# Mutating a minibinder against a Roseburia FHA domain-containing protein

Target, an FHA domain-containing protein from Roseburia: MKGKSKKKTNGEAGSIIIEPSEPPVVPKYDFSGQLAVYLLKGEREDDIPPCSIKLFGKSRKSISFDWVKDRCGIDYKLSDADKIRFTGGKDHTLCFKNTGYATIVKGNQILKRERKYSLCYGEKILLIFNNGGTEIELHYKNMKPSER

Starting binder: DIEDFKKFLESILPSLDEDEDPERFEKLLEKRLSSFKFKSDEERRRFLIRLHNFINKFYAEFKKKAGKAKKKKFERLFDKFSDVMQEQFQKDQ

Folding the sequences together gives this model.
């Protein structure tokens, strides 16, 4: 526990450099809970039943929505679905970032690209894809110990 | 109403090759969005979501054809557009 995460940029005084300890190790949090996936509006056939994807216990450091949708039977391509990535967050939150051009809505916010957001249990986001405006709702839910 | 906004964007794209002030672009966009009238907050929110998705598609396709300098300029304008859309989306809430 020796890391000091003081980020120091060279200013105009650049001749004095307080060399910090090693850069801080970015905390890594396990996945929690599950994602319920609802296809609200599809591109062609739209009768895909709701599906839940267990996140608790996943060994991967991140997963994409492309990975998630394939496991829900949404096997057709959704542009930039692979650019929406999820990671575990602290306090059992689910973090995510969109580096593509799908539209993501959380409550009263249209979320920005390239910015990290998080979900608490019970929270929902709406994903809108450029493929004919496919709309998918994600609901981040807790898992009981018996369901794990 | 999306078609009207599409025509608006197409009308201002040629001028983006000039030294266009991003703040002026932001004001024009805000004014254009404020000119739309909606029967309900739900209709307005759906319109803004659909418009945001359209602009994403438009920019993604433009990015394929643009040179490096134009890409950087449009990326800045796209960010401003996103800010204006967020403000309009939260309006009256």
């Amino acid at each position: 526990m020796k890391g000091k995460s003081k980020k120091k940029t060279n200013g105009e005084a650049g001749s004095i450099i307080i060399e910090p300890s090693e850069p801080p190790v970015v905390p890594k949090y396990d996945f929690s809970g599950q994602l319920a996936v609802y296809l609200l509006k599809g591109e062609r056939e739209d009768d895909i039943p709701p599906c839940s994807i267990k996140l608790f216990g996943k060994s991967r450091k991140s997963i994409s929505f492309d990975w998630v949708k394939d496991r829900c039977g949404i096997d057709y391509k959704l542009s930039d679905a692979d650019k929406i990535r999820f990671t575990g967050g602290k306090d059992h939150t689910l973090c995510f970032k969109n580096t593509g051009y799908a539209t993501i809505v959380k409550g009263n916010q249209i979320l920005k690209r390239e910015r990290k957001y998080s979900l608490c249990y019970g929270e929902k986001i709406l994903l809108i894809f450029n493929n004919g405006g496919t709309e998918i709702e994600l609901h981040y839910k807790n898992m009981k110990p018996s369901e794990r | 109403d999306i078609e009207d906004f599409k025509k608006f964007l197409e009308s201002i794209l040629p001028s983006l090759d000039e030294d266009e002030d991003p703040e002026r672009f932001e004001k024009l966009l805000e004014k254009r969005l404020s000119s739309f009238k909606f029967k309900s907050d739900e209709e307005r929110r759906r319109f803004l979501i659909r418009l945001h998705n359209f602009i994403n598609k438009f920019y993604a396709e433009f990015k394929k054809k643009a040179g490096k300098a134009k890409k950087k300029k449009f990326e800045r304008l796209f960010d401003k557009f996103s800010d204006v859309m967020q403000e309009q989306f939260q309006k009256d809430q």

All structures and binding changes described here are computational predictions, not experimental observations.

## Tyr59→Phe + Phe78→Arg

With Tyr59→Phe + Phe78→Arg, predicted affinity decreases, so the starting design remains the running best. Both original binder rings, on helices 3 and 4 respectively, lie against target Tyr101. Phe59 loses that contact. Arg78 keeps it and adds a hydrogen bond, but brings positive charge near target Arg113. Lost packing, repulsion or both could be responsible.

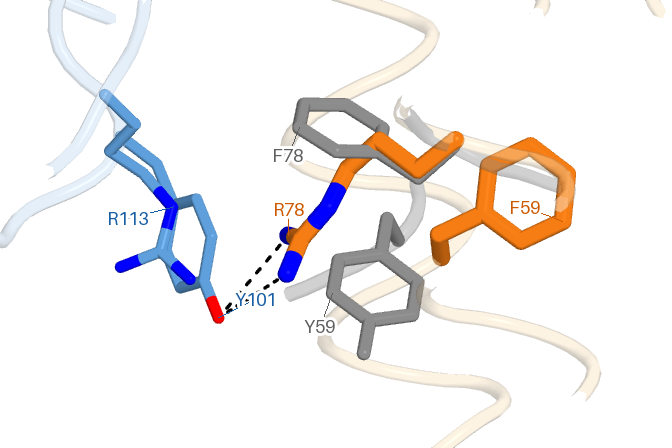
Tyr59→Phe + Phe78→Arg near target Tyr101 and Arg113, with old side chains gray, new ones orange and target residues blue. Here and below, any dashes link polar atoms that lie close in one sampled model; the text follows the consensus of the predictions, so the two can differ.

## Lys63→Asp + Phe89→Tyr

Lys63→Asp + Phe89→Tyr lowers predicted affinity. On binder helix 3, Lys63 hydrogen-bonds to target Tyr101, which the shorter Asp hardly reaches here. On helix 4, Tyr89 retains the contacts of Phe with target Val105, Asn108, Gln109 and Ile110, but binder Arg45 loses its hydrogen bond to the target Gly107 backbone. This mutant cannot separate the two mutations' effects.

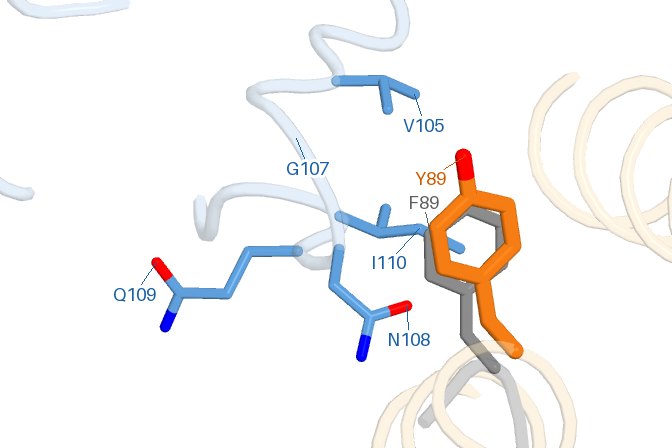
Phe89→Tyr beside target Val105 and Gly107 through Ile110.

## Asn53→Gln

Predicted affinity decreases sharply with Asn53→Gln. From helix 3, binder Asn53 hydrogen-bonds to target Thr103, Asn130 and the Ile128 backbone. Gln keeps only the packing against Ile128. It offers the same amide one methylene farther out, which suggests that this site demands precise reach as well as polarity.

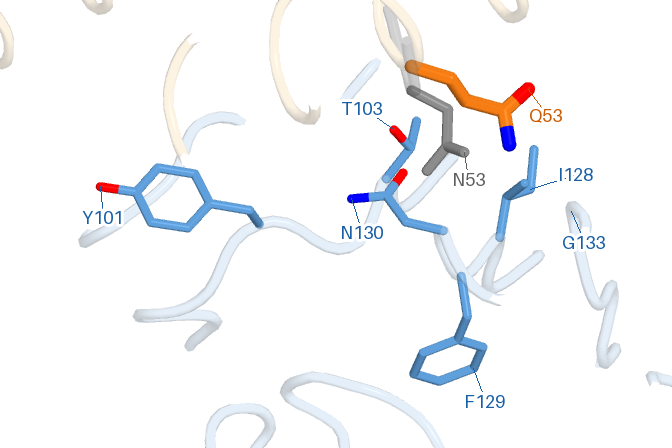
Asn53→Gln among target Thr103, Ile128 and Asn130.

## Arg50→Leu

Arg50→Leu leaves predicted affinity about the same and is not kept. Although binder position 50 lies on helix 3, neither side chain engages the target steadily, so the added hydrophobic surface apparently finds no partner.

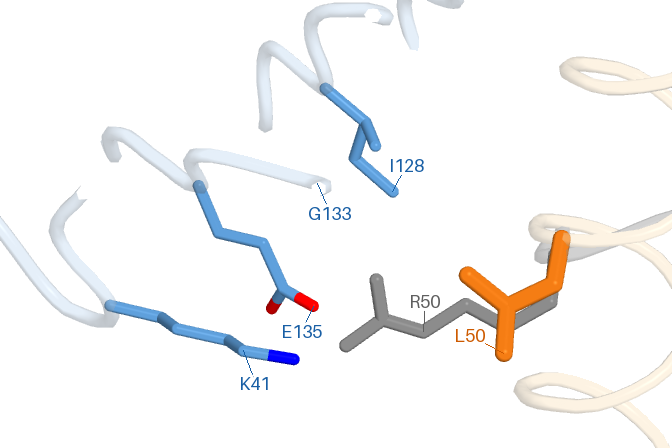
Arg50→Leu with target Lys41, Ile128 and Glu135.

## Arg50→Asn

With Arg50→Asn, predicted affinity is again essentially unchanged, and the binder keeps Arg. The small amide makes no lasting target contact either. Charged, hydrophobic and neutral polar residues fare alike, suggesting a tolerant position.

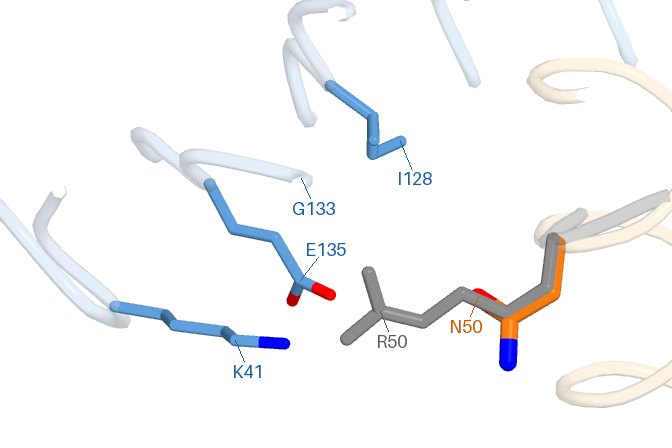
Arg50→Asn with target Lys41, Ile128 and Glu135.

## Leu16→Ala + Ala60→Lys

Leu16→Ala + Ala60→Lys increases predicted affinity, and this mutant becomes the running best. On binder helix 3, Lys60 preserves alanine's contact with target Tyr101 and is long enough to form a salt bridge with target Asp80. Binder Asn53 also gains a hydrogen bond to target Thr103. Position 16, in a binder loop, has no stable target contact before or after. The salt bridge is thus a plausible cause, although neither mutation is tested alone.

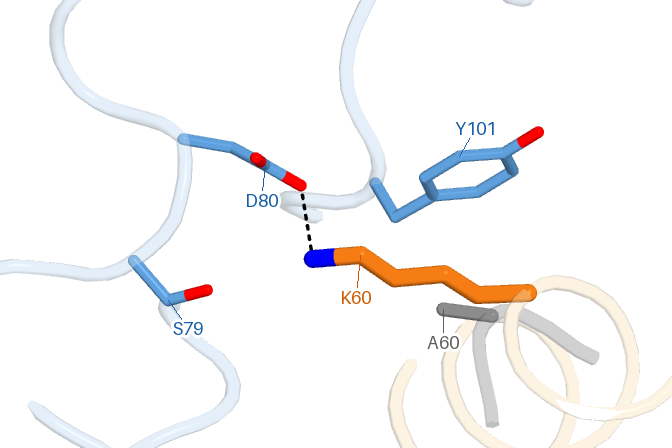
Ala60→Lys beside target Ser79, Asp80 and Tyr101.

## Ile49→Glu + Lys60→Arg

Predicted affinity holds roughly steady with Ile49→Glu + Lys60→Arg, and neither is carried forward. On binder helix 3, Glu49 rests against target Val105 and Ile128 as Ile does, perhaps using its methylene groups. Arg60 stays on target Tyr101 but trades the Asp80 salt bridge for a hydrogen bond to target Asn130. The mutations may each be neutral, or they may cancel.

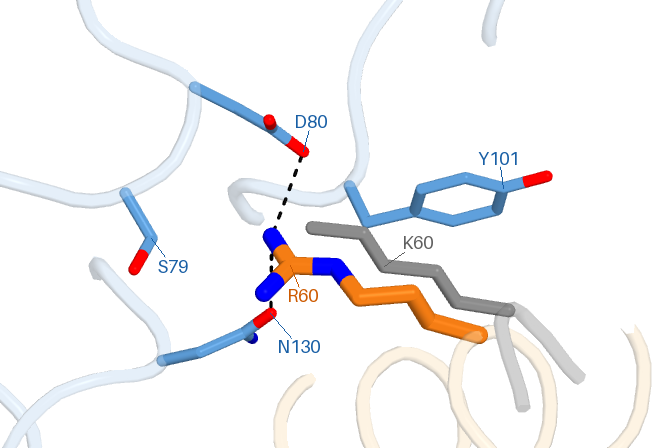
Lys60→Arg with target Asp80, Tyr101 and Asn130.

## Lys60→Gln + Phe89→Met

Lys60→Gln + Phe89→Met decreases predicted affinity. The binder's neutral Gln60 still meets target Tyr101 but cannot form a salt bridge with Asp80. Met89 gains a backbone hydrogen bond to target Asn108 while losing Val105 and Gln109, so a flexible chain seems to cover this patch less fully than a ring. Either loss could matter, and a new salt bridge from binder Arg50 to target Glu135, near the like-charged target Lys41, does not rescue the mutant.

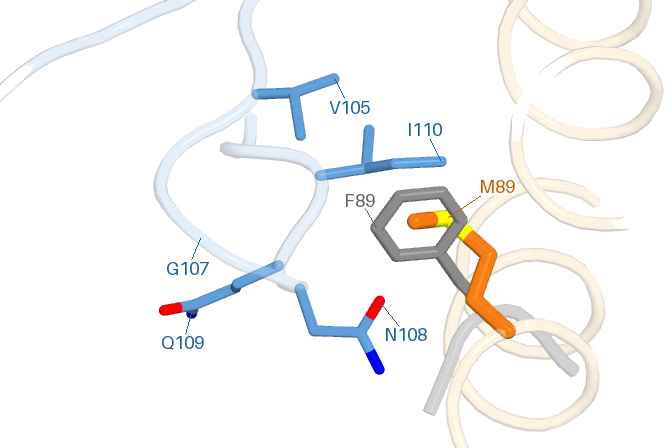
Phe89→Met beside target Val105 and Gly107 through Ile110.

## Lys63→Asp

On its own, Lys63→Asp reduces predicted affinity. Here the binder's Asp63 retains a hydrogen bond to target Tyr101, so the local contacts do not explain the decrease. The charge reversal may matter, as may the loss of packing between binder Gln90 and target Asn108.

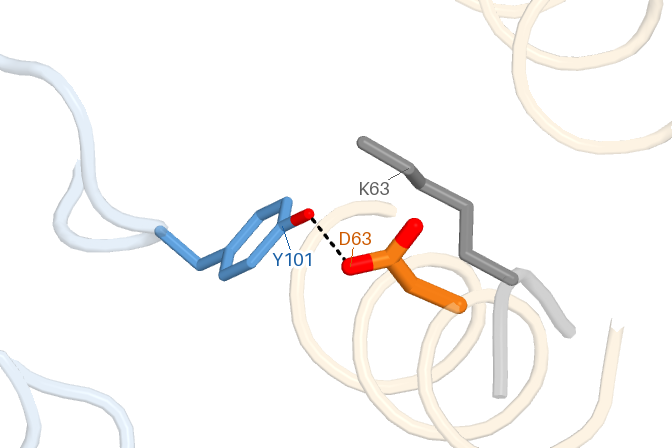
Lys63→Asp next to target Tyr101.

## Ser82→Gln

Predicted affinity increases with Ser82→Gln, which joins Ala16 and Lys60 in the running best. On binder helix 4, Ser82 only grazes target Lys112, and Gln has no persistent target contact. Binder Arg45 and Gln86 even lose hydrogen bonds to target Asn108, so the contacts offer no explanation. Glutamine generally favors helices more than serine does, making a steadier helix one possibility.

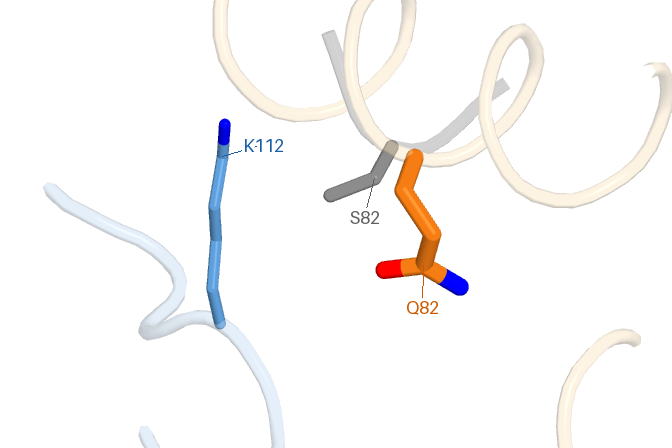
Ser82→Gln near target Lys112.

## Tyr59→Gln + Lys63→Asp

For Tyr59→Gln + Lys63→Asp, predicted affinity falls. Binder Gln59 still lies against target Tyr101, and Asp63 still hydrogen-bonds to it, leaving no obvious lost contact to blame. Because Asp63 was unfavorable alone, the decrease cannot be assigned to removing the ring at position 59.

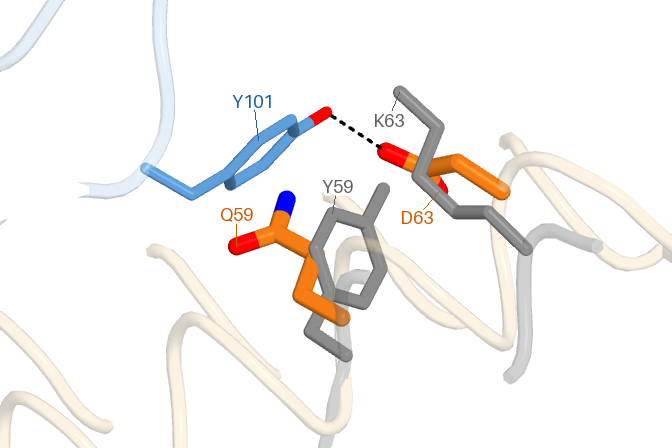
Tyr59→Gln + Lys63→Asp around target Tyr101.

## His52→Asn + Lys63→Asp

His52→Asn + Lys63→Asp brings a large decrease in predicted affinity. Like His, Asn52 on binder helix 3 hydrogen-bonds to target Thr103 and touches Ile110. However, neighboring Asn53 loses its hydrogen bond and packing with target Ile128, while Asp63 scarcely meets target Tyr101. Weakening both regions together may account for the size of the drop.

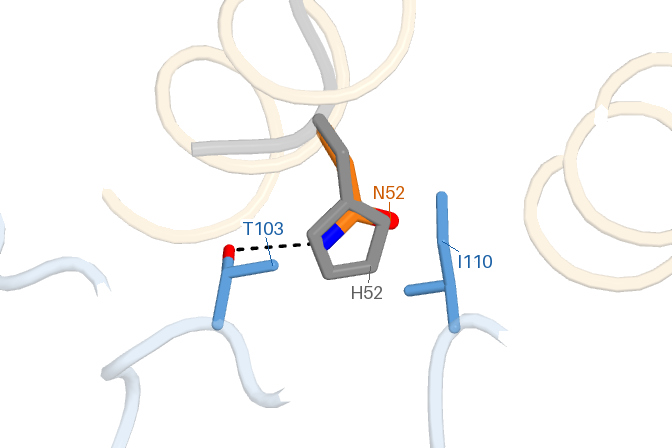
His52→Asn beside target Thr103 and Ile110.

## Asn53→Lys + Gln86→Ser

With Asn53→Lys + Gln86→Ser, predicted affinity decreases steeply. Binder Lys53 touches target Ile128 and Asn130 but makes none of asparagine's hydrogen bonds, echoing Gln at this position. On helix 4, Gln86 hydrogen-bonds to the target Ile110 backbone and rests against Ile110 and Lys112, which the short Ser barely reaches. Both mutations plausibly contribute.

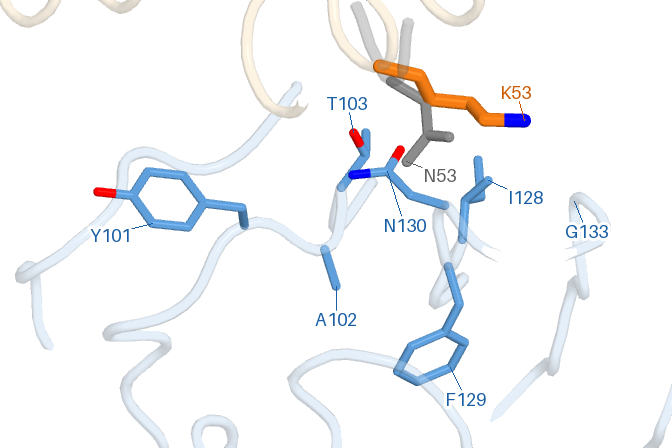
Asn53→Lys among target Thr103, Ile128 and Asn130.

## Ile49→Tyr + Gln90→Ser

Ile49→Tyr + Gln90→Ser greatly lowers predicted affinity. Binder Tyr49 keeps target Val105 and Ile128 and adds Leu126, while Ser90 on helix 4 gives up only glancing contacts. Elsewhere, binder Phe89 loses target Val105 and Gln109, and Arg45 loses its bond to the target Gly107 backbone. The bulky tyrosine may displace its neighbors, though its effect is not isolated.

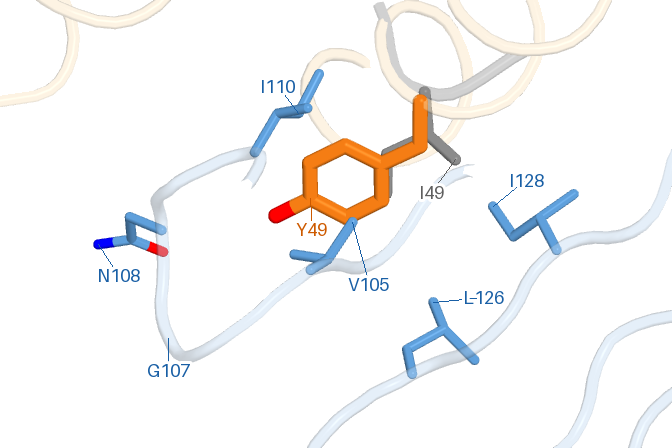
Ile49→Tyr with target Val105, Leu126 and Ile128.

## Lys60→Trp + Phe89→Tyr

Predicted affinity decreases with Lys60→Trp + Phe89→Tyr. Binder Trp60 spreads over target Asp80, Ala81 and Tyr101, but forfeits lysine's salt bridge to Asp80 and hydrogen bond to Ser79. Extra packing may be a poor substitute at this polar loop. Tyr89 preserves the ring contacts, yet binder Arg45 loses its bond to target Gly107, as in the earlier Tyr89 mutant, and here gains one to Asn108.

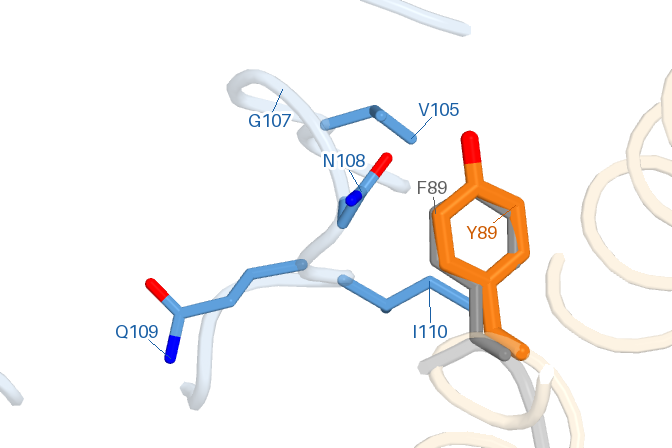
Phe89→Tyr beside target Val105 and Gly107 through Ile110.

## Leu28→Glu

Leu28→Glu makes no appreciable difference to predicted affinity and is not retained. Neither residue on binder helix 2 holds a contact with the target, which probably explains why the new charge is tolerated.

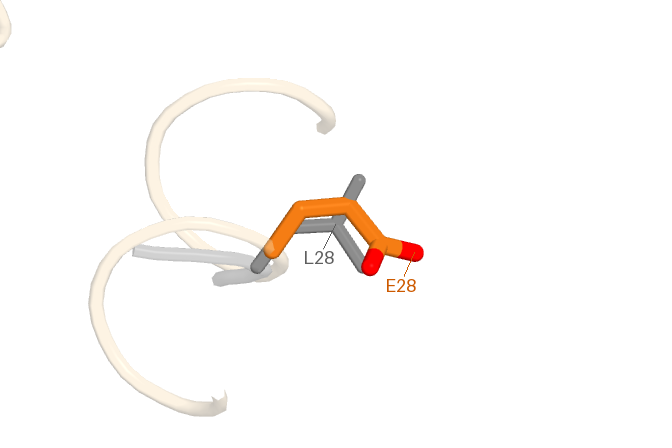
Leu28→Glu, with no target residue close enough to draw.

## His52→Asn

His52→Asn alone decreases predicted affinity, though less severely than with Asp63. The binder residue keeps its contacts with target Thr103 and Ile110, but binder Asn53 again loses its hydrogen bond to the target Ile128 backbone. Since both Asn52 mutants share this loss, the histidine ring may help position its neighbor.

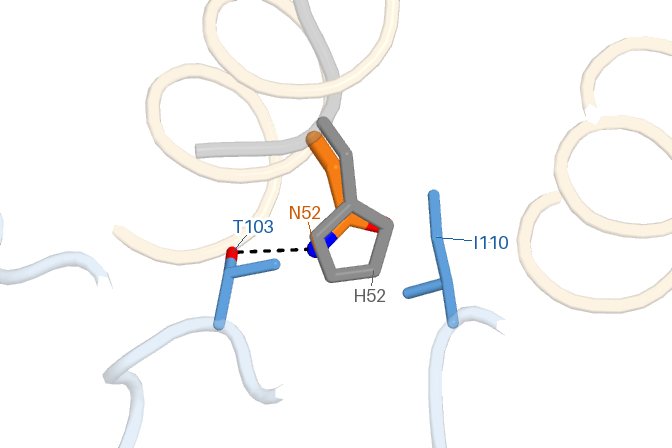
His52→Asn beside target Thr103 and Ile110.

## Leu16→Ala + Ala60→Lys + Ser82→Gln

The best design overall carries Leu16→Ala + Ala60→Lys + Ser82→Gln. Its predicted affinity exceeds that of the start, and its interface is modelled with confidence.

Final binder: DIEDFKKFLESILPSADEDEDPERFEKLLEKRLSSFKFKSDEERRRFLIRLHNFINKFYKEFKKKAGKAKKKKFERLFDKFQDVMQEQFQKDQ

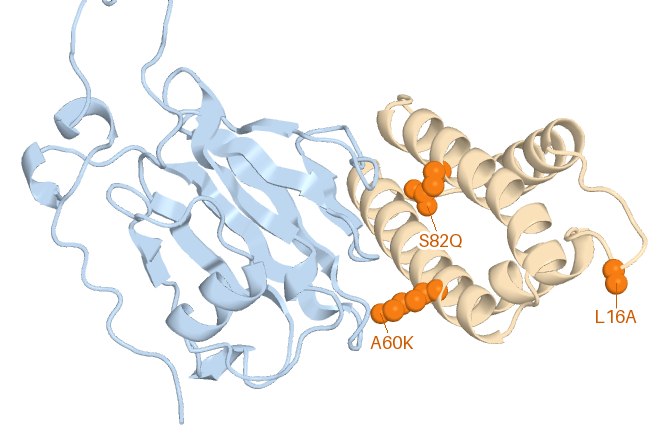
The final complex, with the target pale blue, the binder pale orange and side chains that differ from the start as orange spheres.

## What this target wants from a binder

The predictions favor an interface carried by binder helices 3 and 4. At its center, they prefer the short amide of Asn53, bonded to target Thr103, Asn130 and the Ile128 backbone, alongside the His52 ring on target Thr103 and Ile110. Binder Asn56, Tyr59, Lys60 and Lys63 gather around target Tyr101, with a long, positive side chain at 60 able to reach target Asp80.

The target's hydrophobic patch of Val105, Ile110 and Ile128 is covered by binder Ile49 and Phe89. Around it, binder Arg45 and Gln86 hydrogen-bond to the target's loop backbone, while binder Arg46 and Asp83 pair with target Glu135 and Lys112, respectively. Gln is favored over Ser at binder position 82, possibly indirectly, and positions 28 and 50 tolerate the mutations tried.

The predictions argue against lengthening binder residue 53, or placing Asn at 52 or Asp at 63. Less certainly, because the evidence comes from paired mutations, they disfavor Tyr at 49, neutral replacements for Lys60, Arg at 78, Ser at 86, and Met or Tyr at 89.